# Side-chain variation in a minibinder against a lactose/cellobiose-specific IIB subunit

The target was the lactose/cellobiose-specific IIB subunit of a Bacillota phosphotransferase system (PTS), modelled with this sequence: MKRILLVCGSGICTSTAVNQKVSKALDERGLKGQYKITQGKASEVAGQSSNYDLCISTTVLGGECHCPLIIGTQFLLGRNTEKLVDEIVEILSR

The starting design was a 66-residue minibinder: SKEEILSAIKSAIDSLIEALVKVVFIRDNGHGLDDDAMEEIERIADSIFDTIQSLQRLWEKVLSNN

Computed backbone of the complex, before any changes:
Amino acid sequence: MKRILLVCGSGICTSTAVNQKVSKALDERGLKGQYKITQGKASEVAGQSSNYDLCISTTVLGGECHCPLIIGTQFLLGRNTEKLVDEIVEILSR
Amino acid sequence: SKEEILSAIKSAIDSLIEALVKVVFIRDNGHGLDDDAMEEIERIADSIFDTIQSLQRLWEKVLSNN
């Protein structure tokens, strides 16, 4: 079970939208049931990121991230996400 | 101060994210818009997205300066 921390700076609706797009993309790659996405606050990343296999953020982080970090703004745009999803799948395969 | 500059950059990014979400809403729900209007919406979304990425690069440059 791979653990993904998802953080956004601009409210719950933005986090949920990114969660839905990431989940759809990973399920389409055959990863359904192999990951769990937790939505959190950007301020929690420095203290909690070591508990996760990947962090996806749509905002800048003032503290350290202790796991691989992906900037997920492309998911909000909703186009040309294939390369970003390839990178996510590669990180989760480690 | 460095902290005040970083805070302003983060605030700008977060505001542009909110704008991007609204522009994408128009794109996805724009009933009755013609092809020219849709192209303009796509260009606006791309412009906001590119600006967010530029601010993220600026953030990293400022963060790494002593």
């Amino acid at each position: 079970m791979k653990r993904i921390l998802l953080v956004c700076g601009s409210g719950i609706c933005t986090s949920t939208a990114v969660n839905q797009k990431v989940s759809k993309a990973l399920d389409e790659r055959g990863l359904k049931g192999q990951y769990k996405i937790t939505q959190g606050k950007a301020s929690e990343v420095a203290g909690q990121s070591s508990n996760y296999d990947l962090c996806i953020s749509t905002t800048v982080l003032g503290g350290e991230c202790h796991c691989p970090l992906i900037i997920g703004t492309q998911f909000l745009l909703g186009r040309n996400t294939e390369k970003l999803v390839d990178e996510i799948v590669e990180i989760l395969s480690r | 101060s460095k902290e005040e500059i970083l805070s302003a950059i983060k605030s700008a990014i977060d505001s542009l994210i909110e704008a991007l979400v609204k522009v994408v809403f128009i794109r996805d729900n724009g009933h009755g818009l013609d092809d020219d209007a849709m192209e303009e919406i796509e260009r606006i979304a791309d412009s906001i997205f590119d600006t967010i990425q530029s601010l993220q690069r600026l953030w990293e440059k400022v963060l790494s300066n002593n």

Two binder helices lay across the site. On the target, one side of it was formed by the loop from Thr58 to Gly62, and the other by helical residues Thr73, Gln74, Leu76 and Leu77, followed by Arg79 in a loop. All structures and binding effects described here came from computation, not experiment. Each round mutated the parent, meaning the best binder up to that point, and mutations were carried forward only where stated.

## Round 1: Val21→Leu

Val21, in the binder's first helix, rested against target Leu76. Replacing it with leucine left predicted affinity about the same. The longer side chain also reached target Thr14, apparently to little benefit.

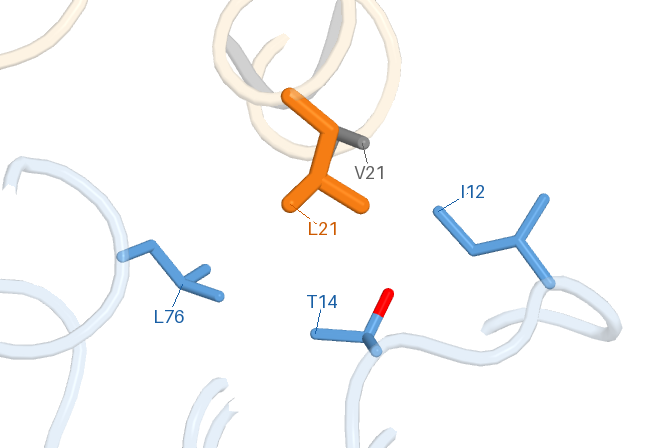
Val21→Leu beside target Ile12, Thr14 and Leu76, with the old side chain in gray, the new one in orange and target residues in blue. Each close-up shows one of several predicted models, with close polar atoms joined by dashes; the description keeps to bonds found in a majority of the models.

## Round 2: Trp59→Phe

In the second helix, binder Trp59 covered target Val60, Leu61 and Gly62. The phenylalanine variant scored level with the parent. Its smaller ring met only Val60, suggesting that the wider reach of tryptophan was dispensable.

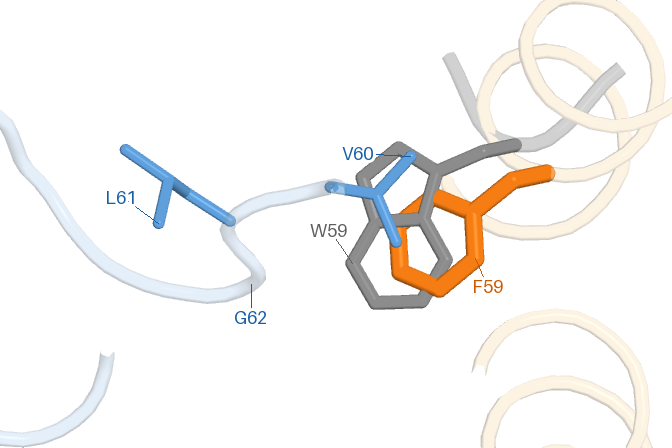
Trp59→Phe with target Val60, Leu61 and Gly62.

## Round 3: Glu18→Ser + Phe49→Glu

Binder Glu18 grazed target Ser10, while Phe49, in the second helix, lay against target Thr73, Gln74 and Leu77. With serine and glutamate in their places, predicted affinity decreased. Ser18 had no stable contact. Glu49 kept the ring's neighbours and hydrogen-bonded to Thr73, but binder Ile17 lost target Leu76. Placing a charge against a partly nonpolar patch may have been costly, although the two mutations were not separated.

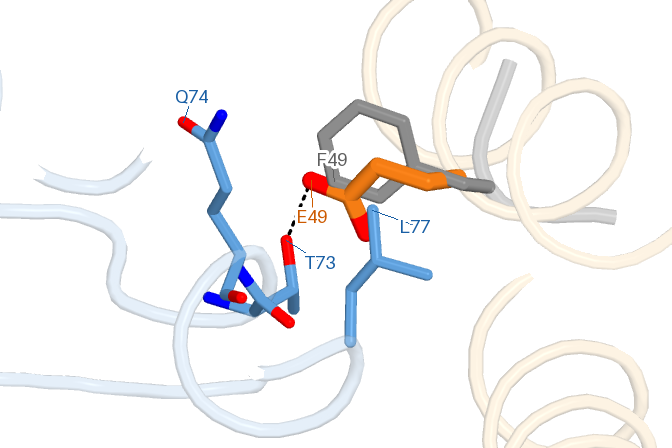
Phe49→Glu with target Thr73, Gln74 and Leu77.

## Round 4: Phe49→Ser

The same ring, seated on target Thr73, Gln74 and Leu77, was next replaced by serine alone. This was predicted to destabilize the complex. Serine only brushed Gln74 and Leu77, so the loss of nonpolar packing was the likely cause.

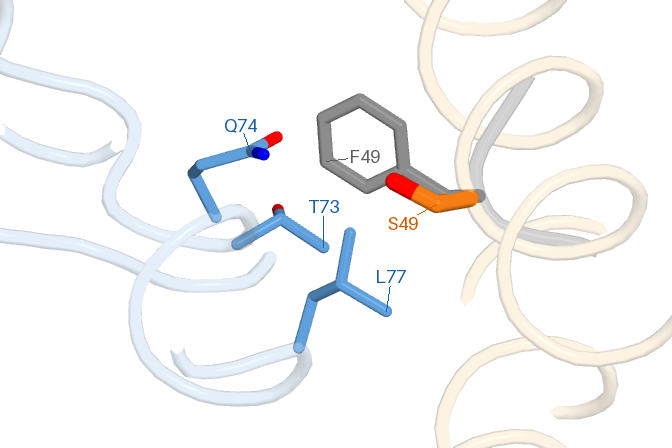
Phe49→Ser with target Thr73, Gln74 and Leu77.

## Round 5: Trp59→Tyr

Tyrosine replaced the binder tryptophan that spanned target Val60 to Gly62. Predicted affinity was essentially unchanged. Like phenylalanine, tyrosine retained only Val60, again implying that a smaller aromatic ring sufficed.

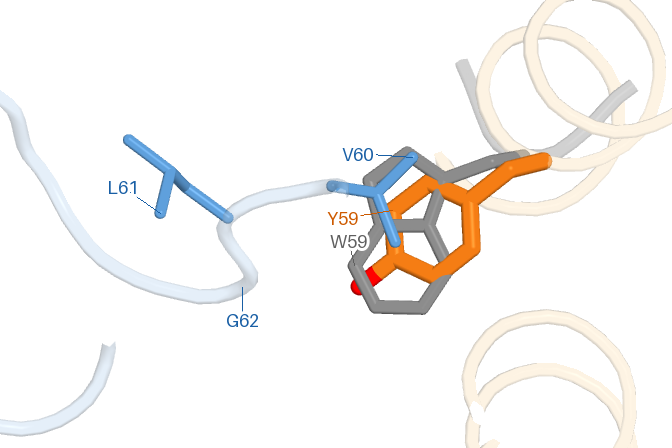
Trp59→Tyr with target Val60, Leu61 and Gly62.

## Round 6: Phe49→Leu

Binder Phe49, in contact with target Thr73, Gln74 and Leu77, became leucine. The variant scored on a par with the parent. Leucine preserved those contacts, although binder Ile17 lost target Leu76. Set against serine, this suggested that hydrophobic bulk mattered more here than aromaticity.

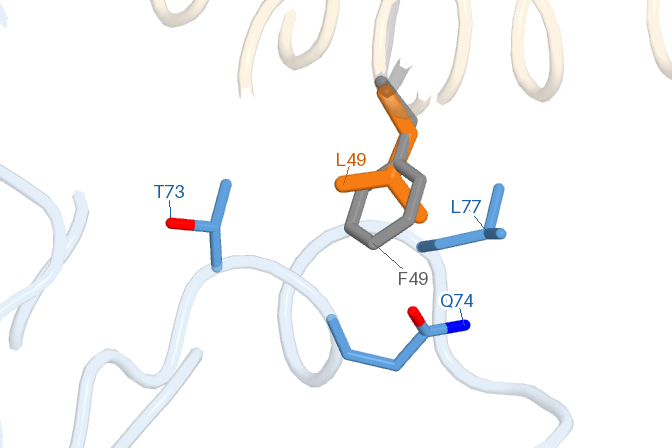
Phe49→Leu with target Thr73, Gln74 and Leu77.

## Round 7: Lys10→Ser

Lys10, early in the binder's first helix, leaned on target Val60. Shortening it to serine had no clear effect on predicted affinity. Serine scarcely reached target Thr59 and Val60, so the lysine's packing probably contributed little.

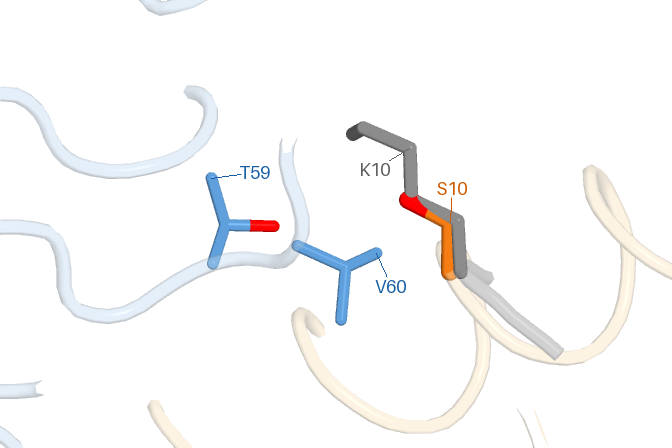
Lys10→Ser with target Thr59 and Val60.

## Round 8: Gln56→Met

Gln56, in the binder's second helix, made only glancing contact with target Val60, Ile71 and Thr73. With methionine there, predicted affinity increased, and the variant became the parent. Met56 settled against target Thr59 and Ile71. Nearby, binder Gln53 gained a hydrogen bond to target Thr73 as binder Ile52 lost contact with it. A flexible, nonpolar side chain probably suited the surface around Ile71 better than an amide, which is costly to remove from water.

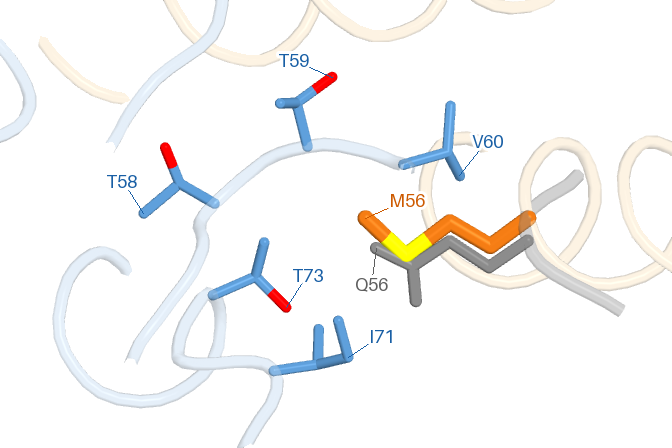
Gln56→Met with target Thr58, Thr59, Val60, Ile71 and Thr73.

## Round 9: Ile17→Met + Ala45→Tyr

In the new parent, binder Ile17 sat among target Thr14, Thr73 and Leu76, and binder Ala45 just reached target Leu77. Introducing methionine and tyrosine was expected to reduce affinity sharply. The complex could not be modelled reliably, leaving no contacts to interpret. Crowding by either side chain was possible but unproven.

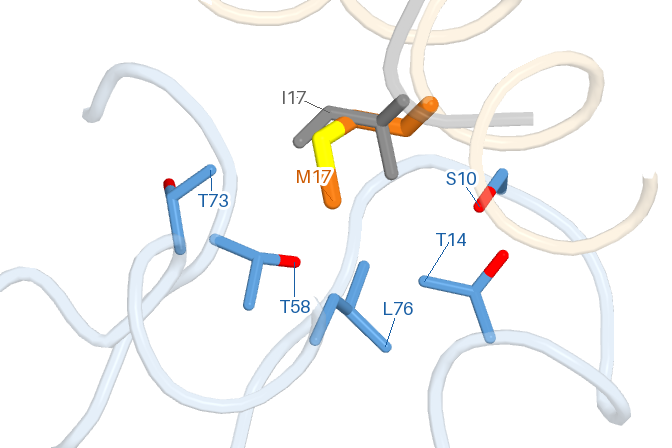
Ile17→Met with target Ser10, Thr14, Thr58, Thr73 and Leu76.

## Round 10: Glu42→Gln + Asp46→Glu

Glu42 and Asp46, in the binder's second helix, each formed a salt bridge with target Arg79. Changing them to glutamine and glutamate was predicted to be about neutral. Both bridges disappeared, with Gln42 now lying against Arg79 and Glu46 against target Leu77. The new packing may have compensated, or the bridges may have been worth little, as is common near solvent.

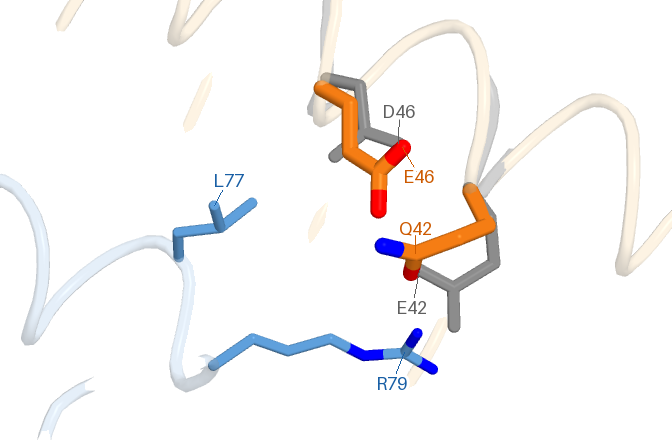
Glu42→Gln + Asp46→Glu with target Leu77 and Arg79.

## Round 11: Ile17→Arg

Arginine replaced binder Ile17, which touched target Thr14, Thr73 and Leu76. The variant scored below the parent. Arg17 contacted target Thr14, Thr58 and Leu76, while binder Val21 lost Leu76. At target Thr73, packing by binder Ile52 replaced the hydrogen bond from Gln53. A long, charged side chain seemed hard to accommodate without disturbing its neighbours.

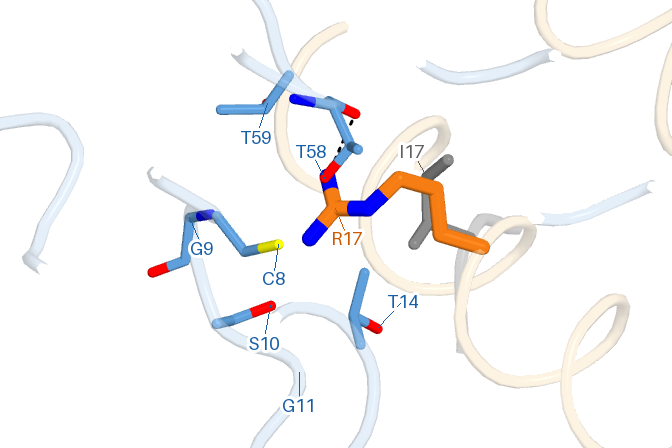
Ile17→Arg with target Cys8 to Gly11, Thr14, Thr58 and Thr59.

## Round 12: Leu20→Val + Gln53→Leu

Binder Leu20 skimmed target Leu76 and Leu77, and binder Gln53 hydrogen-bonded to target Thr73. Substituting valine and leucine was predicted to destabilize the complex. Val20 remained in marginal contact, whereas Leu53 had no lasting partner. The lost hydrogen bond offered one explanation, but the shorter side chain at position 20 could also have contributed.

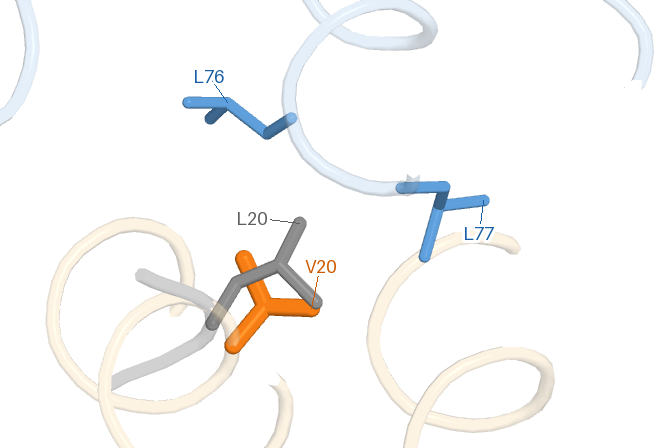
Leu20→Val with target Leu76 and Leu77.

## Round 13: Val24→Trp

Val24, in the binder's first helix, lightly touched target Leu76 and Leu77. On mutation to tryptophan, predicted affinity decreased steeply. The indole lay against target Lys21 instead, while binder Ile17 lost target Thr73 and binder Val21 lost target Leu76. The large ring probably kept the helix from seating properly.

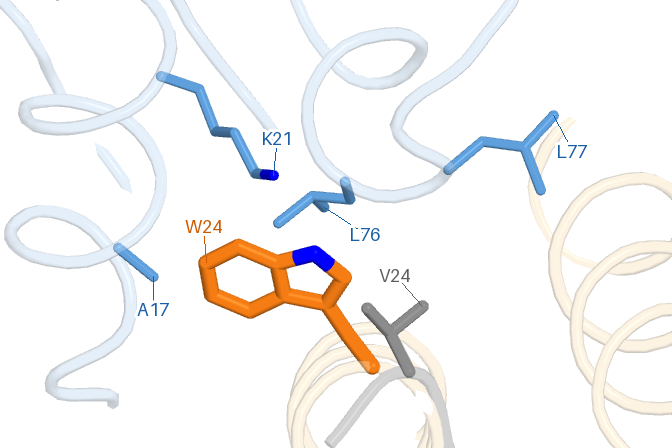
Val24→Trp with target Ala17, Lys21, Leu76 and Leu77.

## Round 14: Asp46→Phe + Asn65→Ser

Binder Asp46 was paired with target Arg79, whereas Asn65, in the binder's terminal loop, had no persistent target contact. Phenylalanine and serine together were expected to enhance affinity, and both were carried forward. Phe46 lay against target Leu77 and Arg79, and Ser65 stayed unengaged. Binder Arg27 gained packing against Arg79 and was no longer near the like charge of target Lys21. An aromatic ring can cover both leucine and the flat face of arginine, a plausible source of the gain, although neither mutation was tested alone.

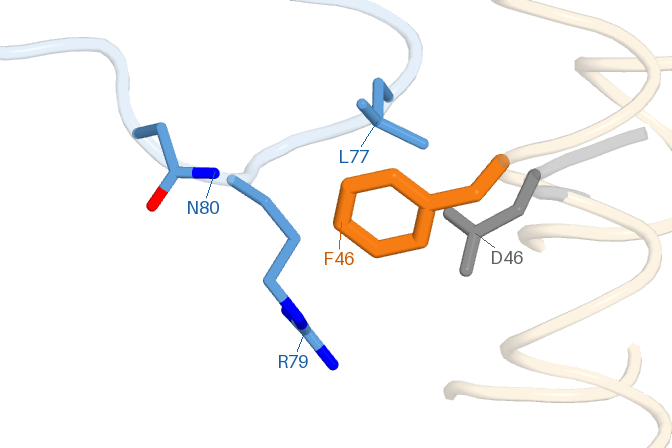
Asp46→Phe with target Leu77, Arg79 and Asn80.

## Round 15: Val21→Lys + Glu42→Arg

Basic residues replaced binder Val21, which contacted target Leu76, and binder Glu42, which bridged to target Arg79. This variant scored far below the parent. The lysine still reached Leu76, but Arg42 made no stable contact and binder Arg27 lost its packing against Arg79. Repulsion from Arg79 and a charge beside nonpolar Leu76 were both plausible penalties.

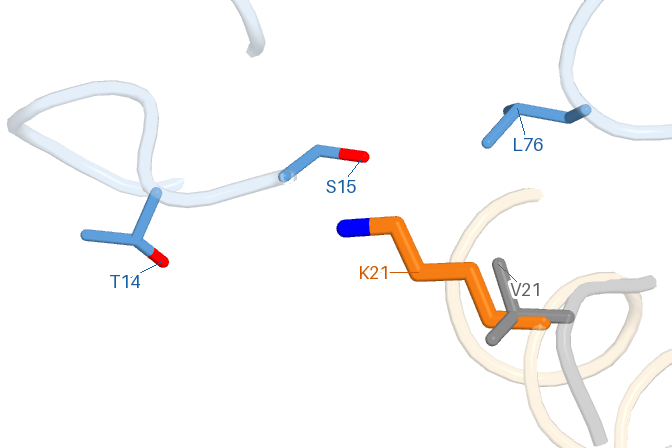
Val21→Lys with target Thr14, Ser15 and Leu76.

## Round 16: Leu20→Tyr + Phe49→His

Binder Leu20 now rested on target Leu76, and binder Phe49 on target Thr73, Gln74 and Leu77. Tyrosine and histidine at these positions were predicted to destabilize the complex severely. Both still packed against the target, with Tyr20 hydrogen-bonding to the backbone of Thr73 and Leu77, and His49 to Gln74. However, binder Ile17 and Arg27 no longer packed against target Thr73 and Arg79, respectively. The new bonds may not have repaid the cost of burying polar groups and fitting a larger residue.

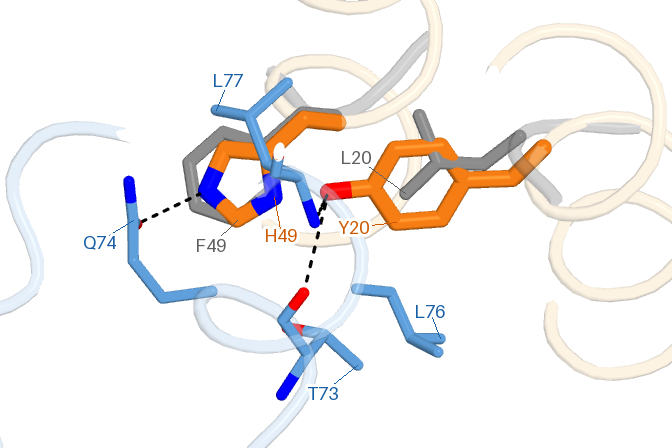
Leu20→Tyr + Phe49→His with target Thr73, Gln74, Leu76 and Leu77.

## Round 17: Ile17→Thr

Binder Ile17, then against target Thr73 and Leu76, was changed to threonine. The variant scored above the parent and replaced it. Thr17 only grazed target Thr14, Thr58 and Leu76, while binder Ile52 regained target Thr73 and binder Gln53 lost its hydrogen bond there. These contacts did not readily explain the gain, since the same exchange had accompanied arginine. A smaller residue may simply have fitted with less strain.

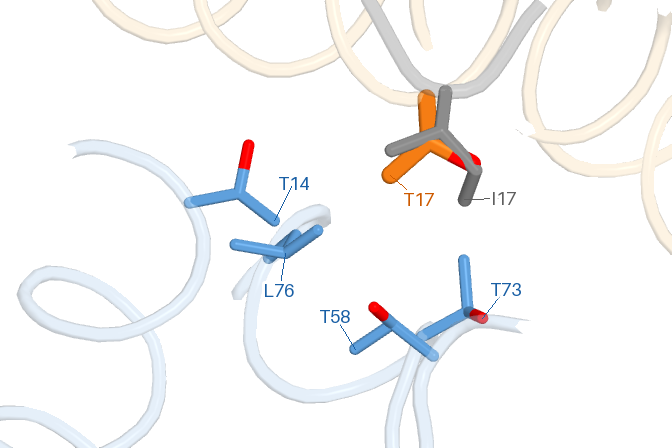
Ile17→Thr with target Thr14, Thr58, Thr73 and Leu76.

## Round 18: Asp14→Glu + Ala45→Leu

Binder Asp14 touched target Gly9 and hydrogen-bonded to target Thr59, while binder Ala45 lay at the edge of target Leu77. Lengthening them to glutamate and leucine was expected to reduce affinity greatly. Glu14 kept the hydrogen bond and packed against Gly9 and Thr59. Leu45 reached Leu77, but binder Val24 lost that residue and binder Arg27 stopped packing against target Arg79. Crowding at position 45 would also fit round 9, although it was never isolated.

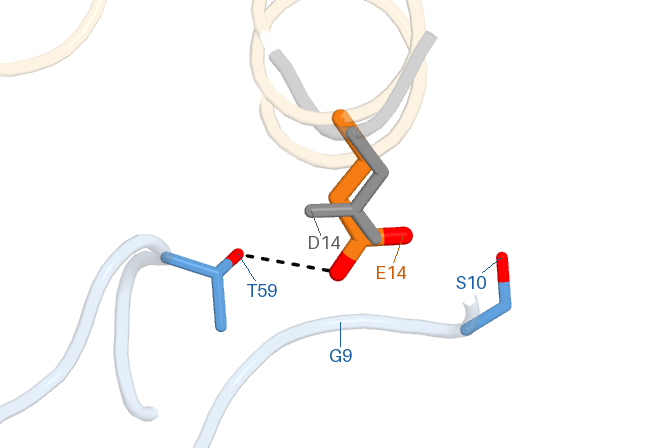
Asp14→Glu with target Gly9, Ser10 and Thr59.

## Round 19: Val21→Trp

Tryptophan replaced binder Val21, which by now contacted target Thr14 and Leu76. Predicted affinity held roughly steady, and valine was retained. The ring kept those partners and added target Cys13, suggesting a position with room for bulk but little reward for it.

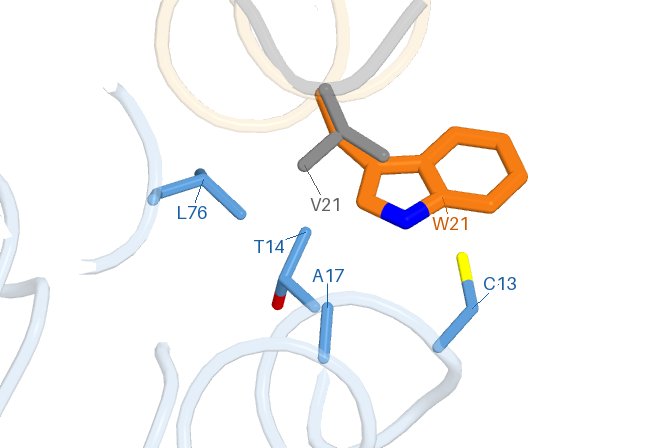
Val21→Trp with target Cys13, Thr14, Ala17 and Leu76.

## Gln56→Met + Asp46→Phe + Asn65→Ser + Ile17→Thr

The best design was the one from round 17, which scored far above the start and had a confidently predicted interface: SKEEILSAIKSAIDSLTEALVKVVFIRDNGHGLDDDAMEEIERIAFSIFDTIQSLMRLWEKVLSSN

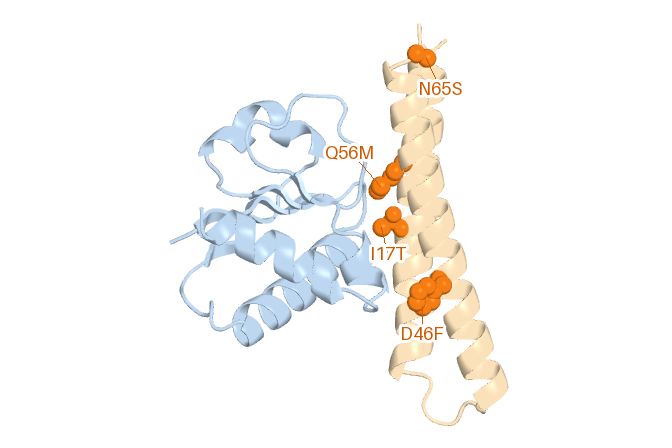
The final complex, with the target in pale blue, the binder in pale orange and the side chains that differ from the start as orange spheres.

The predictions favored hydrophobic coverage of the target by the binder's second helix: Phe46 over target Leu77 and Arg79, phenylalanine or leucine at 49 over target Thr73, Gln74 and Leu77, and Met56 over target Thr59, Val60 and Ile71. Binder Ile52 added packing, and any aromatic residue tried at 59 served against target Val60. In the first helix, they favored a small threonine at 17 and valine over tryptophan at 24, while 21 accepted nonpolar residues of varied size. Polar contacts remained from binder Asp14 to target Thr59, Glu18 to target Thr14, Arg27 to the backbone of target Leu77, and Glu42 to target Arg79, although that salt bridge appeared replaceable.

The predictions disfavored serine at binder position 49, arginine at 17 and tryptophan at 24. On the weaker evidence of paired mutations, they also argued against enlarging Ala45, replacing Leu20, placing other polar residues at 49, or adding positive charge at 21 and 42. Overall, they favored nonpolar side chains sized to the available space over added bulk or extra hydrogen bonds.